Student: The target is the exodeoxyribonuclease 7 small subunit from Desulfobacteraceae: MPRKKTFESTLMQLEEIVRELESGTLTLEESIKKFETGMACSKYCLQTLDKTEKKITLLMKDSQGDLVEEPFNHES
The starting design is an antibody Fv: VH: EVQLLESGGGLVQPGGSLRLSCAASGLTLSNYDMTWVRQAPGKGLEWVSGIESDEGNTYYADSVKGRFTISRDNSKNTLYLQMNSLRAEDTAVYYCAKDNPIDFYIDYWGQGTLVTVSS VL: DIQMTQSPSSLSASVGDRVTITCRSSQGIDDYLAWYQQKPEKAPQSLIYAASNLQSGVPSRFSGSGSGTDFTLTISNLQPEDFATYYCQQVKMWPSTFGGGTKVEIK

Here is the predicted structure of the unmutated complex.
């Protein structure tokens, strides 16, 4: 059975990493490692949101017969 | 600081049962894939069981399937391994482990708890 | 399940040597391979993830390579603290199986 990333666990790890980086308690080496992990988490989350947006756009097109695109899915 | 602390190991007779606990601090257990890894004295690492963060699907090594049950109690932030029908070959140090959610390697290990199955 | 074959099971080497440890999977696992170092009486520690990425704090004399089914851990300029047992683990599939380990001993 293939292992799968989940959006929720990845987002929670990103939140923890941000908290740690903001705490001021990490050494330089620890901070670099945490930042790299946080970037990977952020990339996965953004990719997942992009896939979800495209899926919703397709579903809206099917239900209405017209293409409906919303550019609102900005990452914050 | 993330910490994983195993407990519940000890001496048990063949055919007996034992429940291992792993108390987590510094993380919310239910957000992550969690793993039990064991190591028999003088031997290598053996993956035993895992539980997914999402729907909590569980997986087992063939050597323990049907005898061991992994579970978690979110209110106590604790992972469990219920071990039934224990055999001499189950004698090992049992490690609780947290898997990295992106690359799936084990990024935090507990200190281990010893289980000895002997007459 | 994916079988992980690690070789050699043990080796003897001197300080300063270059050693190579191999790990082979029974199925393709892309780069979902981790390496761990374990010293006596201690829990393992993550050394390399995604086949080739060094964990923070791991000396650059360690390197990992490979993808698919064949993977290599290399230690150049072996140091006294590197005498330990090394394990690979595939992490693509459940169950996430380990290799049999390689004990690196002082000659």
């Amino acid at each position: 059975m293939p292992r799968k990333k989940t959006f929720e666990s990845t987002l929670m790890q990103l939140e923890e990493i941000v908290r740690e980086l903001e705490s001021g308690t990490l050494t330089l080496e620890e901070s670099i490692k945490k930042f790299e992990t946080g970037m990977a988490c952020s990339k996965y989350c953004l990719q997942t949101l992009d896939k979800t947006e495209k899926k919703i756009t397709l579903l809206m097109k099917d239900s209405q017969g017209d293409l409906v695109e919303e550019p609102f899915n900005h990452e914050s | 600081e993330v910490q994983l602390l195993e407990s519940g190991g000890g001496l048990v007779q063949p055919g007996g049962s034992l429940r291992l606990s792993c108390a987590a601090s510094g993380l919310t257990l239910s957000n992550y894939d969690m793993t039990w890894v064991r190591q028999a004295p003088g031997k290598g690492l053996e993956w035993v069981s895992g539980i997914e963060s999402d729907e909590g699907n569980t997986y087992y090594a063939d050597s323990v399937k049907g005898r061991f049950t992994i579970s978690r109690d979110n209110s106590k932030n604790t992972l469990y391994l219920q071990m039934n029908s224990l055999r001499a070959e189950d004698t090992a140090v049992y490690y609780c482990a947290k898997d990295n959610p992106i690359d799936f390697y084990i990024d935090y290990w507990g200190q281990g708890t010893l289980v000895t199955v002997s007459s | 399940d994916i079988q992980m074959t690690q070789s050699p099971s043990s080796l003897s080497a001197s300080v300063g040597d270059r050693v190579t440890i191999t790990c082979r999977s029974s199925q393709g696992i892309d780069d979902y391979l981790a390496w761990y170092q374990q010293k006596p009486e201690k829990a393992p520690q993550s050394l390399i993830y995604a086949a080739s990425n060094l964990q923070s704090g791991v000396p650059s004399r360690f390197s990992g390579s490979g993808s698919g089914t064949d993977f290599t851990l290399t230690i150049s300029n072996l140091q006294p603290e590197d005498f330990a047992t090394y394990y690979c683990q595939q992490v693509k599939m459940w169950p996430s199986t380990f290799g049999g380990g390689t004990k690196v001993e002082i000659k």
How does it sit?

Tutor: All structures and effects here come from a prediction model and may not reflect real binding. Numbering runs sequentially along each chain. The target's N-terminal loop lies against both chains. Its R3 forms salt bridges with heavy-chain D33 and D99, while light-chain K92 and W94 hydrogen-bond to the loop's backbone. Heavy-chain F104 rests on target R3, K4 and K5, and heavy-chain I102 reaches the helical residues T10, C41 and Y44.

Student: My colleague expects weaker binding from heavy-chain G to Q at position 26 with light-chain S to G at position 96. Is that so?

Tutor: No, predicted binding is comparable. Q26 only brushes target E16 and R19. G96 gives up serine's hydrogen bond to R3, and heavy-chain D99 stops packing there, with no evident net cost. The starting design remains the incumbent.

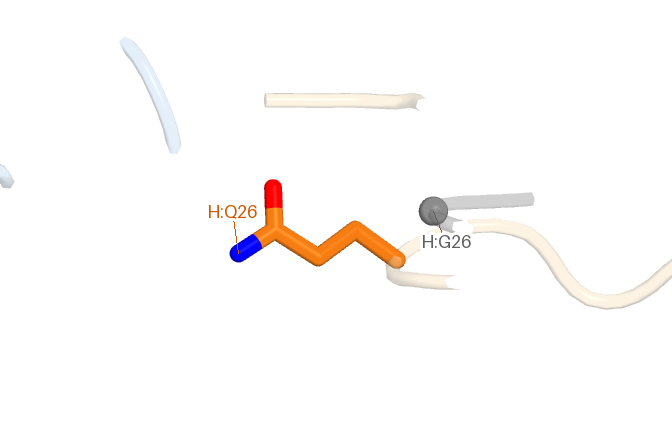
Heavy-chain G to Q at position 26, with no target residue near enough to draw; close-ups show old side chains gray, new ones orange and target residues blue. Only one of the repeated predictions is pictured each time, with dashes for its possible hydrogen bonds; the text follows the consensus of the predictions, so the two can differ.

Student: Does heavy-chain D to V at position 33 with light-chain V to P at position 91 improve binding?

Tutor: No, it is predicted to bind worse, with no reliable pose. Valine cannot keep D33's salt bridge to target R3, and proline may distort the light-chain loop beside that arginine. Either could be responsible.

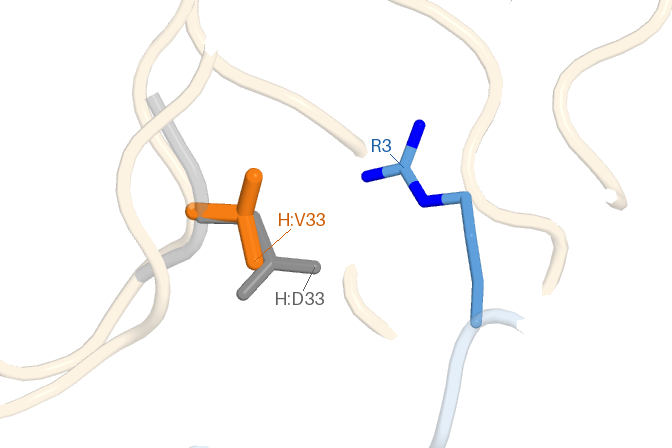
Heavy-chain D to V at position 33, laid onto the incumbent's pose, with target R3.

Student: What does heavy-chain Y to F at position 32 with light-chain Y to H at position 49 do to affinity?

Tutor: Nothing meaningful; predicted affinity holds steady, and the incumbent stays. Without the hydroxyl, F32 loses the hydrogen bond to target E16 but packs against M12, Q13 and E16, perhaps compensating. Neither residue at light-chain 49 makes steady contact.

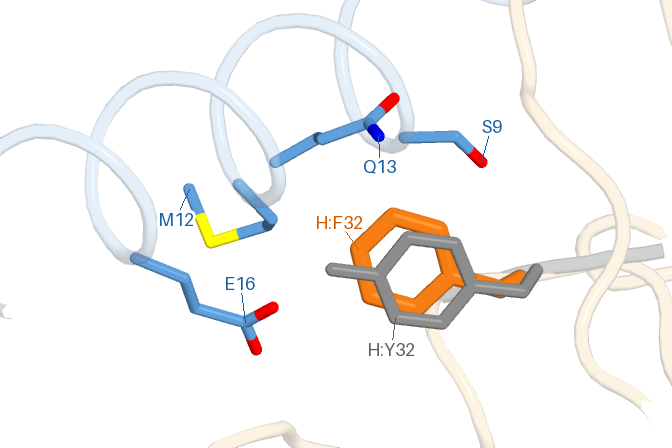
Heavy-chain Y to F at position 32, with target S9, M12, Q13 and E16.

Student: Is my colleague right that heavy-chain F to Y at position 104 with light-chain V to T at position 91 weakens binding?

Tutor: Yes, the model expects weaker binding and finds no trustworthy pose. F104 lies against target R3 to K5, and V91 grazes R3. Both changes add a hydroxyl, which may be hard to accommodate there.

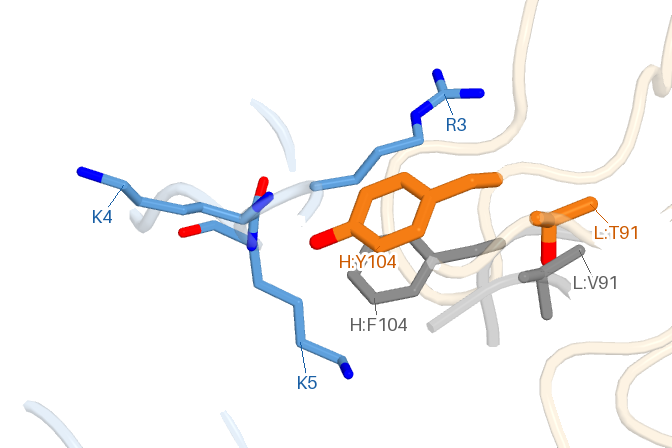
Heavy-chain F to Y at position 104 and light-chain V to T at position 91, with target R3, K4 and K5.

Student: Do light-chain M to V at position 93 and S to W at position 96 help?

Tutor: No, predicted binding is far worse, and the placement is uncertain. M93 covers target M1 and P2, and S96 hydrogen-bonds to R3. Valine has less reach, and bulky tryptophan may crowd the arginine.

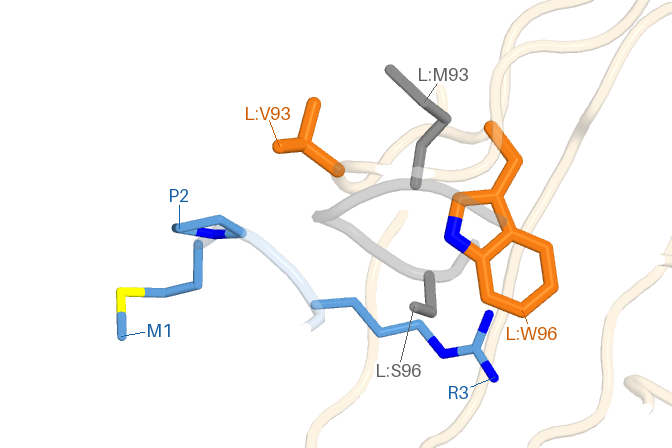
Light-chain M to V at position 93 and S to W at position 96, with target M1, P2 and R3.

Student: What about heavy-chain F to L at position 104 with light-chain W to R at position 94?

Tutor: That lowers predicted affinity and leaves the pose unresolved. The mutant removes aromatic rings that flank target R3, including W94's, which also covers M1. The new arginine may repel R3 too.

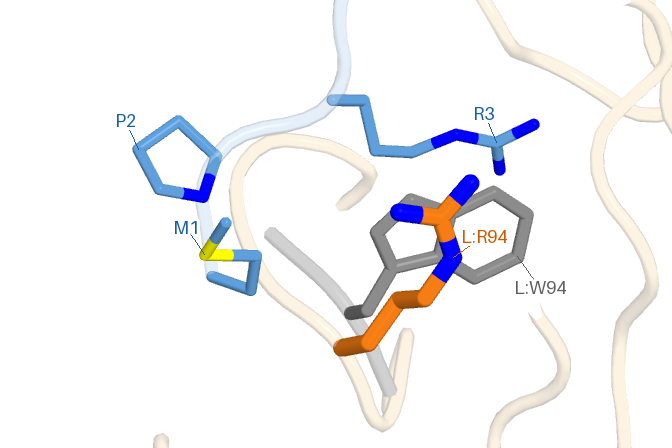
Light-chain W to R at position 94, laid onto the incumbent's pose, with target M1, P2 and R3.

Student: My colleague thinks heavy-chain L to E at position 27 with D to S at position 107 binds more poorly. True?

Tutor: Yes, according to the prediction, which gives no dependable pose. L27 only skims target E16, and D107 skims Q13, so lost contacts explain little. A glutamate near E16 might be repelled.

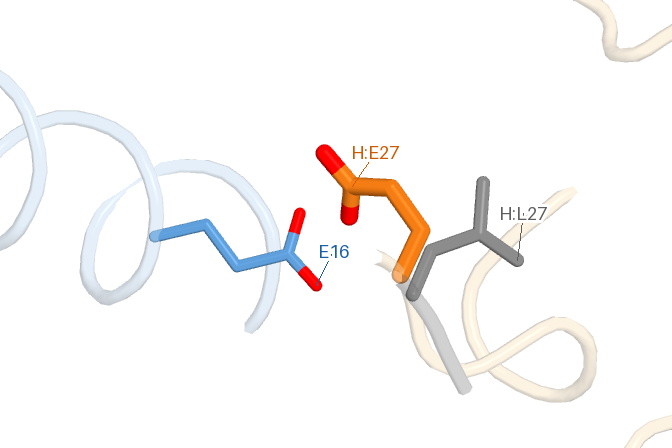
Heavy-chain L to E at position 27, laid onto the incumbent's pose, with target E16.

Student: Is binding better with heavy-chain N to S at position 31 and I to L at position 102?

Tutor: Yes, predicted binding goes up, and this mutant becomes the incumbent. S31 keeps the contact with target M12 and adds a backbone hydrogen bond to S9. L102 loses its contacts with K5 but adds A40 to T10, C41 and Y44. Leucine may fit this largely nonpolar patch better, though the changes share the credit.

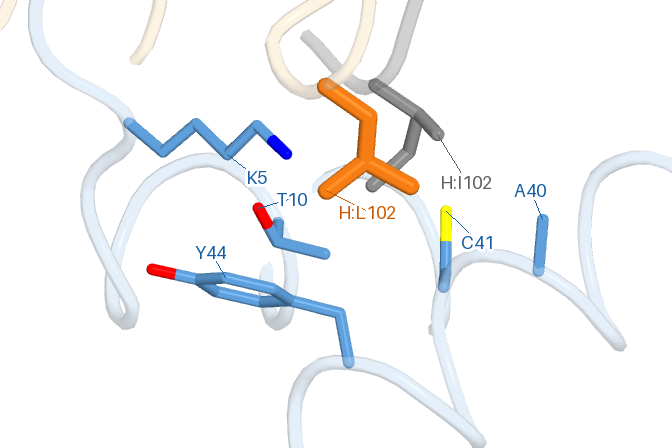
Heavy-chain I to L at position 102, with target K5, T10, A40, C41 and Y44.

Student: How does affinity respond to heavy-chain L to M at position 27 with L to G at position 102?

Tutor: It falls sharply in the prediction, with no convincing pose. Glycine has no side chain to fill the patch around target A40, C41 and Y44. That seems the likelier cause, since L27 hardly meets the target.

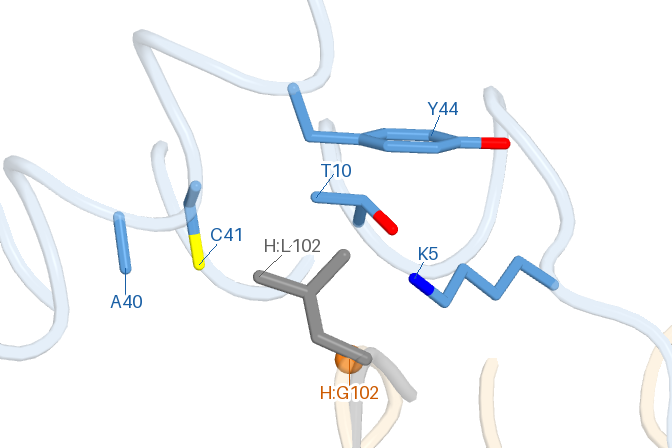
Heavy-chain L to G at position 102, laid onto the incumbent's pose, with target K5, T10, A40, C41 and Y44.

Student: Would my colleague be right to expect poorer binding from heavy-chain D to K at position 99 with F to Y at position 104?

Tutor: Yes, it is modelled as far poorer, without a settled pose. Lysine replaces D99's salt bridge to target R3 with a like charge, probably a costly reversal. The hydroxyl on Y104, beside the same loop, may contribute.

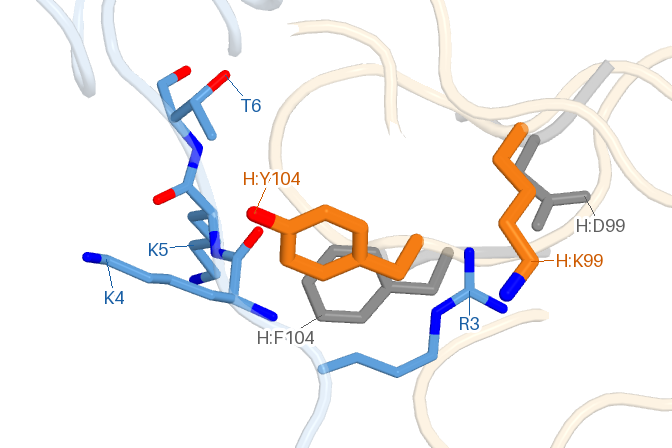
Heavy-chain D to K at position 99 and F to Y at position 104, laid onto the incumbent's pose, with target R3, K4, K5 and T6.

Student: Do light-chain Y to F at position 32 and K to Y at position 92 strengthen binding?

Tutor: No, expected binding is worse, and the pose is doubtful. Y32 only grazes target K5, and K92 bonds to R3 through its backbone, which tyrosine could also do. The contacts leave this loss unexplained.

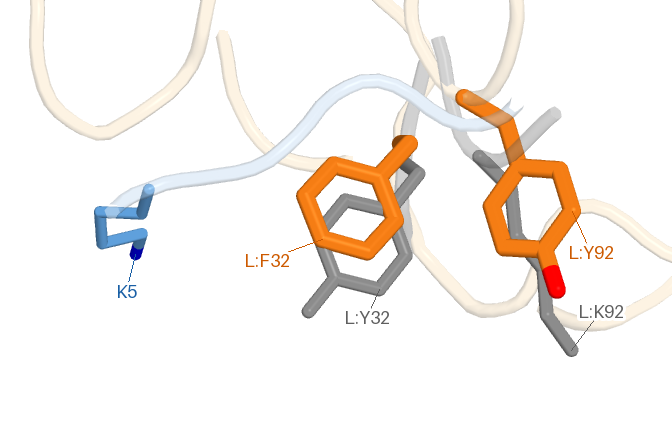
Light-chain Y to F at position 32 and K to Y at position 92, with target K5.

Student: What does heavy-chain L to I at position 102 with light-chain S to A at position 56 do?

Tutor: It lowers predicted affinity. I102 gains a backbone hydrogen bond to target K5 and keeps A40 and C41, but loses T10 and Y44. A56 also drops serine's contact with K33, so packing thins at both sites.

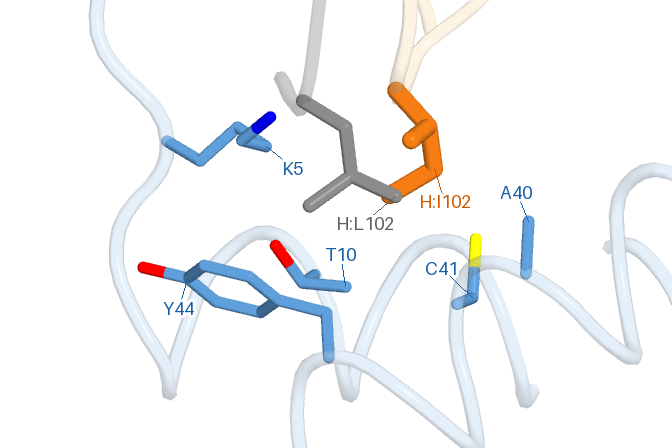
Heavy-chain L to I at position 102, with target K5, T10, A40, C41 and Y44.

Student: My colleague suspects that heavy-chain P to I at position 101 with F to L at position 104 weakens binding. Does it?

Tutor: Yes, predicted binding is much weaker, with no clear placement. P101 sits against target S9, T10 and Q13, and its ring may brace the binder's loop. Leucine also lacks F104's flat face for R3 to K5.

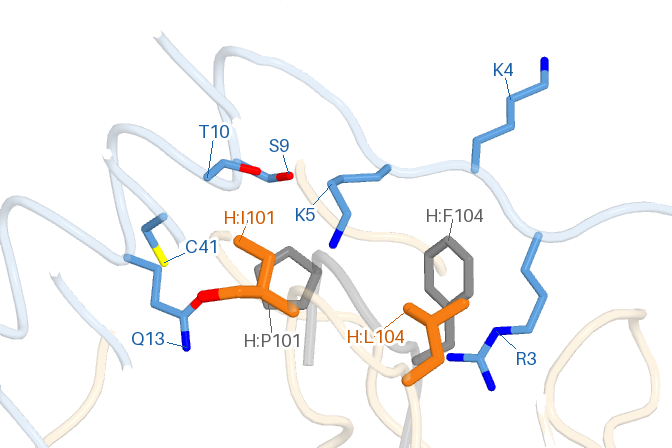
Heavy-chain P to I at position 101 and F to L at position 104, with target R3 to K5, S9, T10, Q13 and C41.

Student: Does heavy-chain S to T at position 31 with Y to N at position 108 bind better?

Tutor: No, computed binding stays about the same, so the incumbent stands. T31 trades target S9 and M12 for a backbone hydrogen bond to Q13 and packing against E16. The shorter N108 loses tyrosine's hydrogen bond to K34, which seems dispensable here.

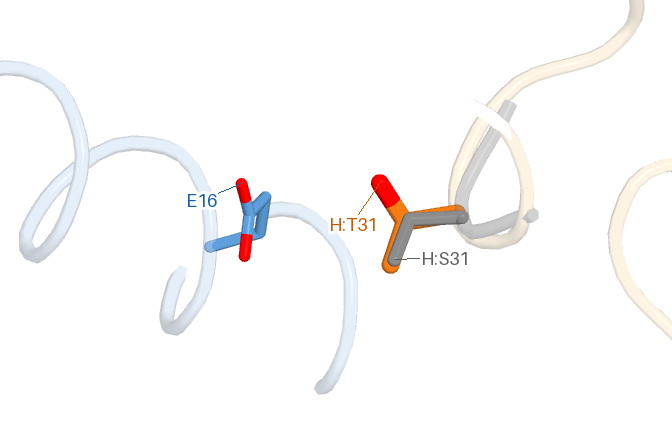
Heavy-chain S to T at position 31, with the old binder laid onto the new pose, beside target E16.

Student: What is the effect of heavy-chain L to I at position 29 with light-chain S to I at position 56?

Tutor: Predicted affinity rises, making this the incumbent. I56 touches target I32 as well as K33, and its larger nonpolar side chain plausibly suits both the isoleucine and the lysine's hydrocarbon stem. Position 29 makes no steady contact either way, but could act indirectly. Heavy-chain E52 also gains a salt bridge to K4, and P101 reaches C41.

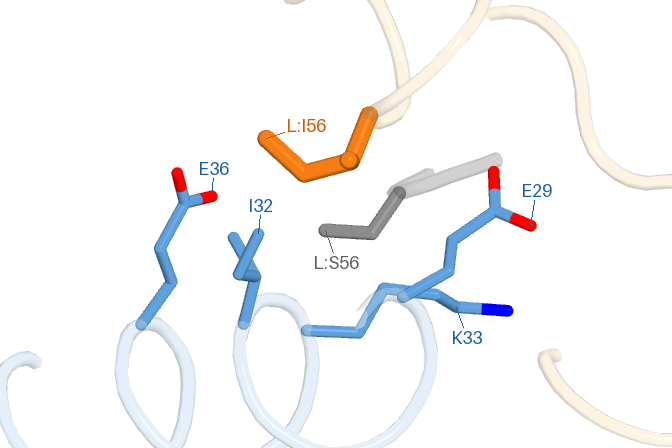
Light-chain S to I at position 56, with target E29, I32, K33 and E36.

Student: Is it true, as my colleague thinks, that heavy-chain N to D at position 57 with T to V at position 58 binds more poorly?

Tutor: No, it is predicted to bind more strongly and takes over as incumbent. N57 only brushes target K4, whereas the negatively charged D57 forms a salt bridge with it. That is the likely gain, although V58, which like threonine makes no steady contact, is not tested separately.

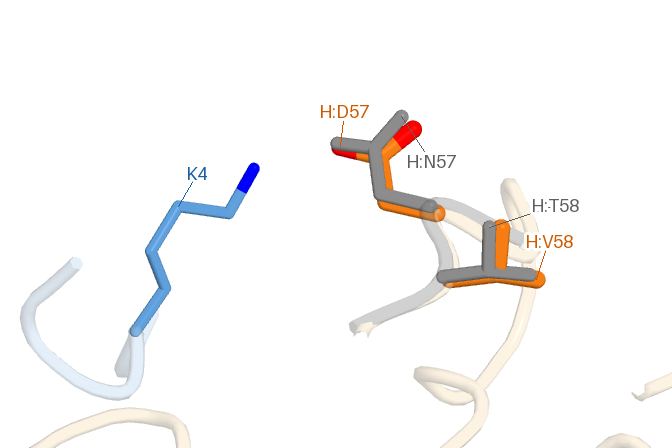
Heavy-chain N to D at position 57 and T to V at position 58, with target K4.

Student: Does heavy-chain L to I at position 102 with light-chain V to T at position 91 improve on that?

Tutor: No, modelled binding is worse. In this incumbent L102 packs against target K5, T10, A40, C41 and Y44, and I102 keeps only A40 and C41 of that packing. Light-chain T91 still just grazes R3, while heavy-chain D57 loses its salt bridge to K4. Isoleucine's branch near the backbone may fit less well.

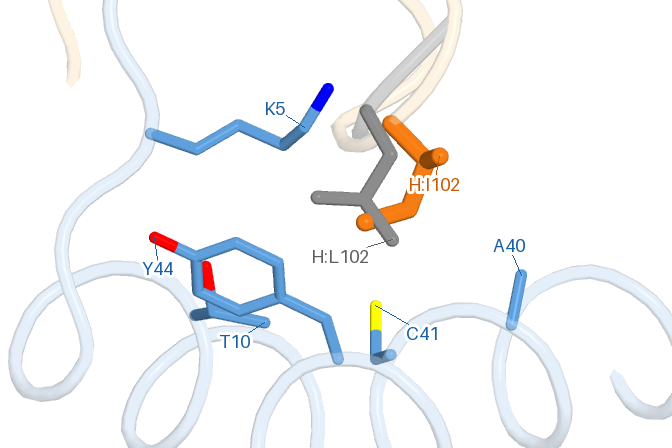
Heavy-chain L to I at position 102, with target K5, T10, A40, C41 and Y44.

Student: What does heavy-chain G to V at position 26 with Y to F at position 105 do to affinity?

Tutor: It raises predicted affinity, and the mutant is kept. G26 only skims target E20, while V26 makes a backbone hydrogen bond to R19. F105 loses tyrosine's faint contact with K33. Heavy-chain V2 and Y108 now engage E30, although L102 leaves T10 and D107 loses a backbone bond to K33. The gain may reflect a shift in seating.

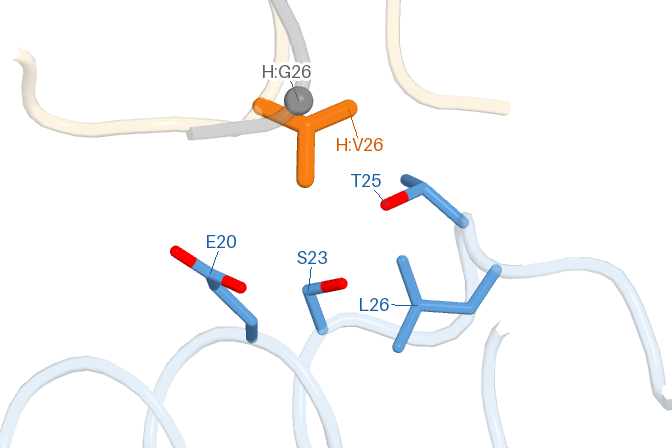
Heavy-chain G to V at position 26, with target E20, S23, T25 and L26.

Student: Which design is best overall?

Tutor: That last mutant, predicted to bind far better than the start, with a confident interface. It carries heavy-chain V26, I29, S31, D57, V58, L102 and F105, plus light-chain I56.
Its sequence is: VH: EVQLLESGGGLVQPGGSLRLSCAASVLTISSYDMTWVRQAPGKGLEWVSGIESDEGDVYYADSVKGRFTISRDNSKNTLYLQMNSLRAEDTAVYYCAKDNPLDFFIDYWGQGTLVTVSS VL: DIQMTQSPSSLSASVGDRVTITCRSSQGIDDYLAWYQQKPEKAPQSLIYAASNLQIGVPSRFSGSGSGTDFTLTISNLQPEDFATYYCQQVKMWPSTFGGGTKVEIK

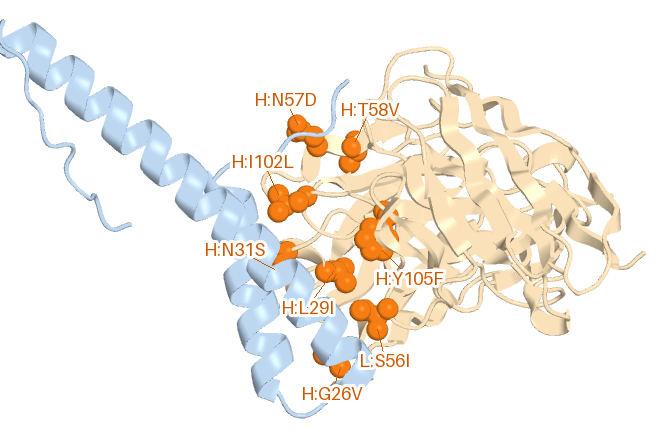
The final complex, with the target pale blue, the binder pale orange and side chains that differ from the start as orange spheres.

Student: What does this target want from a binder?

Tutor: The predictions favor acids around its basic N-terminal loop: heavy-chain D33 and D99 for R3, and E52 and D57 for K4. Heavy-chain F104 and light-chain M93 and W94 supply nonpolar cover for that loop, while light-chain K92 and W94 hold its backbone.

On the helices, they favor heavy-chain P101, leucine at heavy-chain 102 against target A40, C41 and Y44, and isoleucine at light-chain 56 against I32 and K33. Heavy-chain 31, 32 and 108 appear more tolerant.

They argue against removing acids or adding positive charge near R3, crowding it, replacing the aromatics beside it, or stripping the side chain from heavy-chain 102. Since the changes all come in pairs, each single-position preference remains an inference.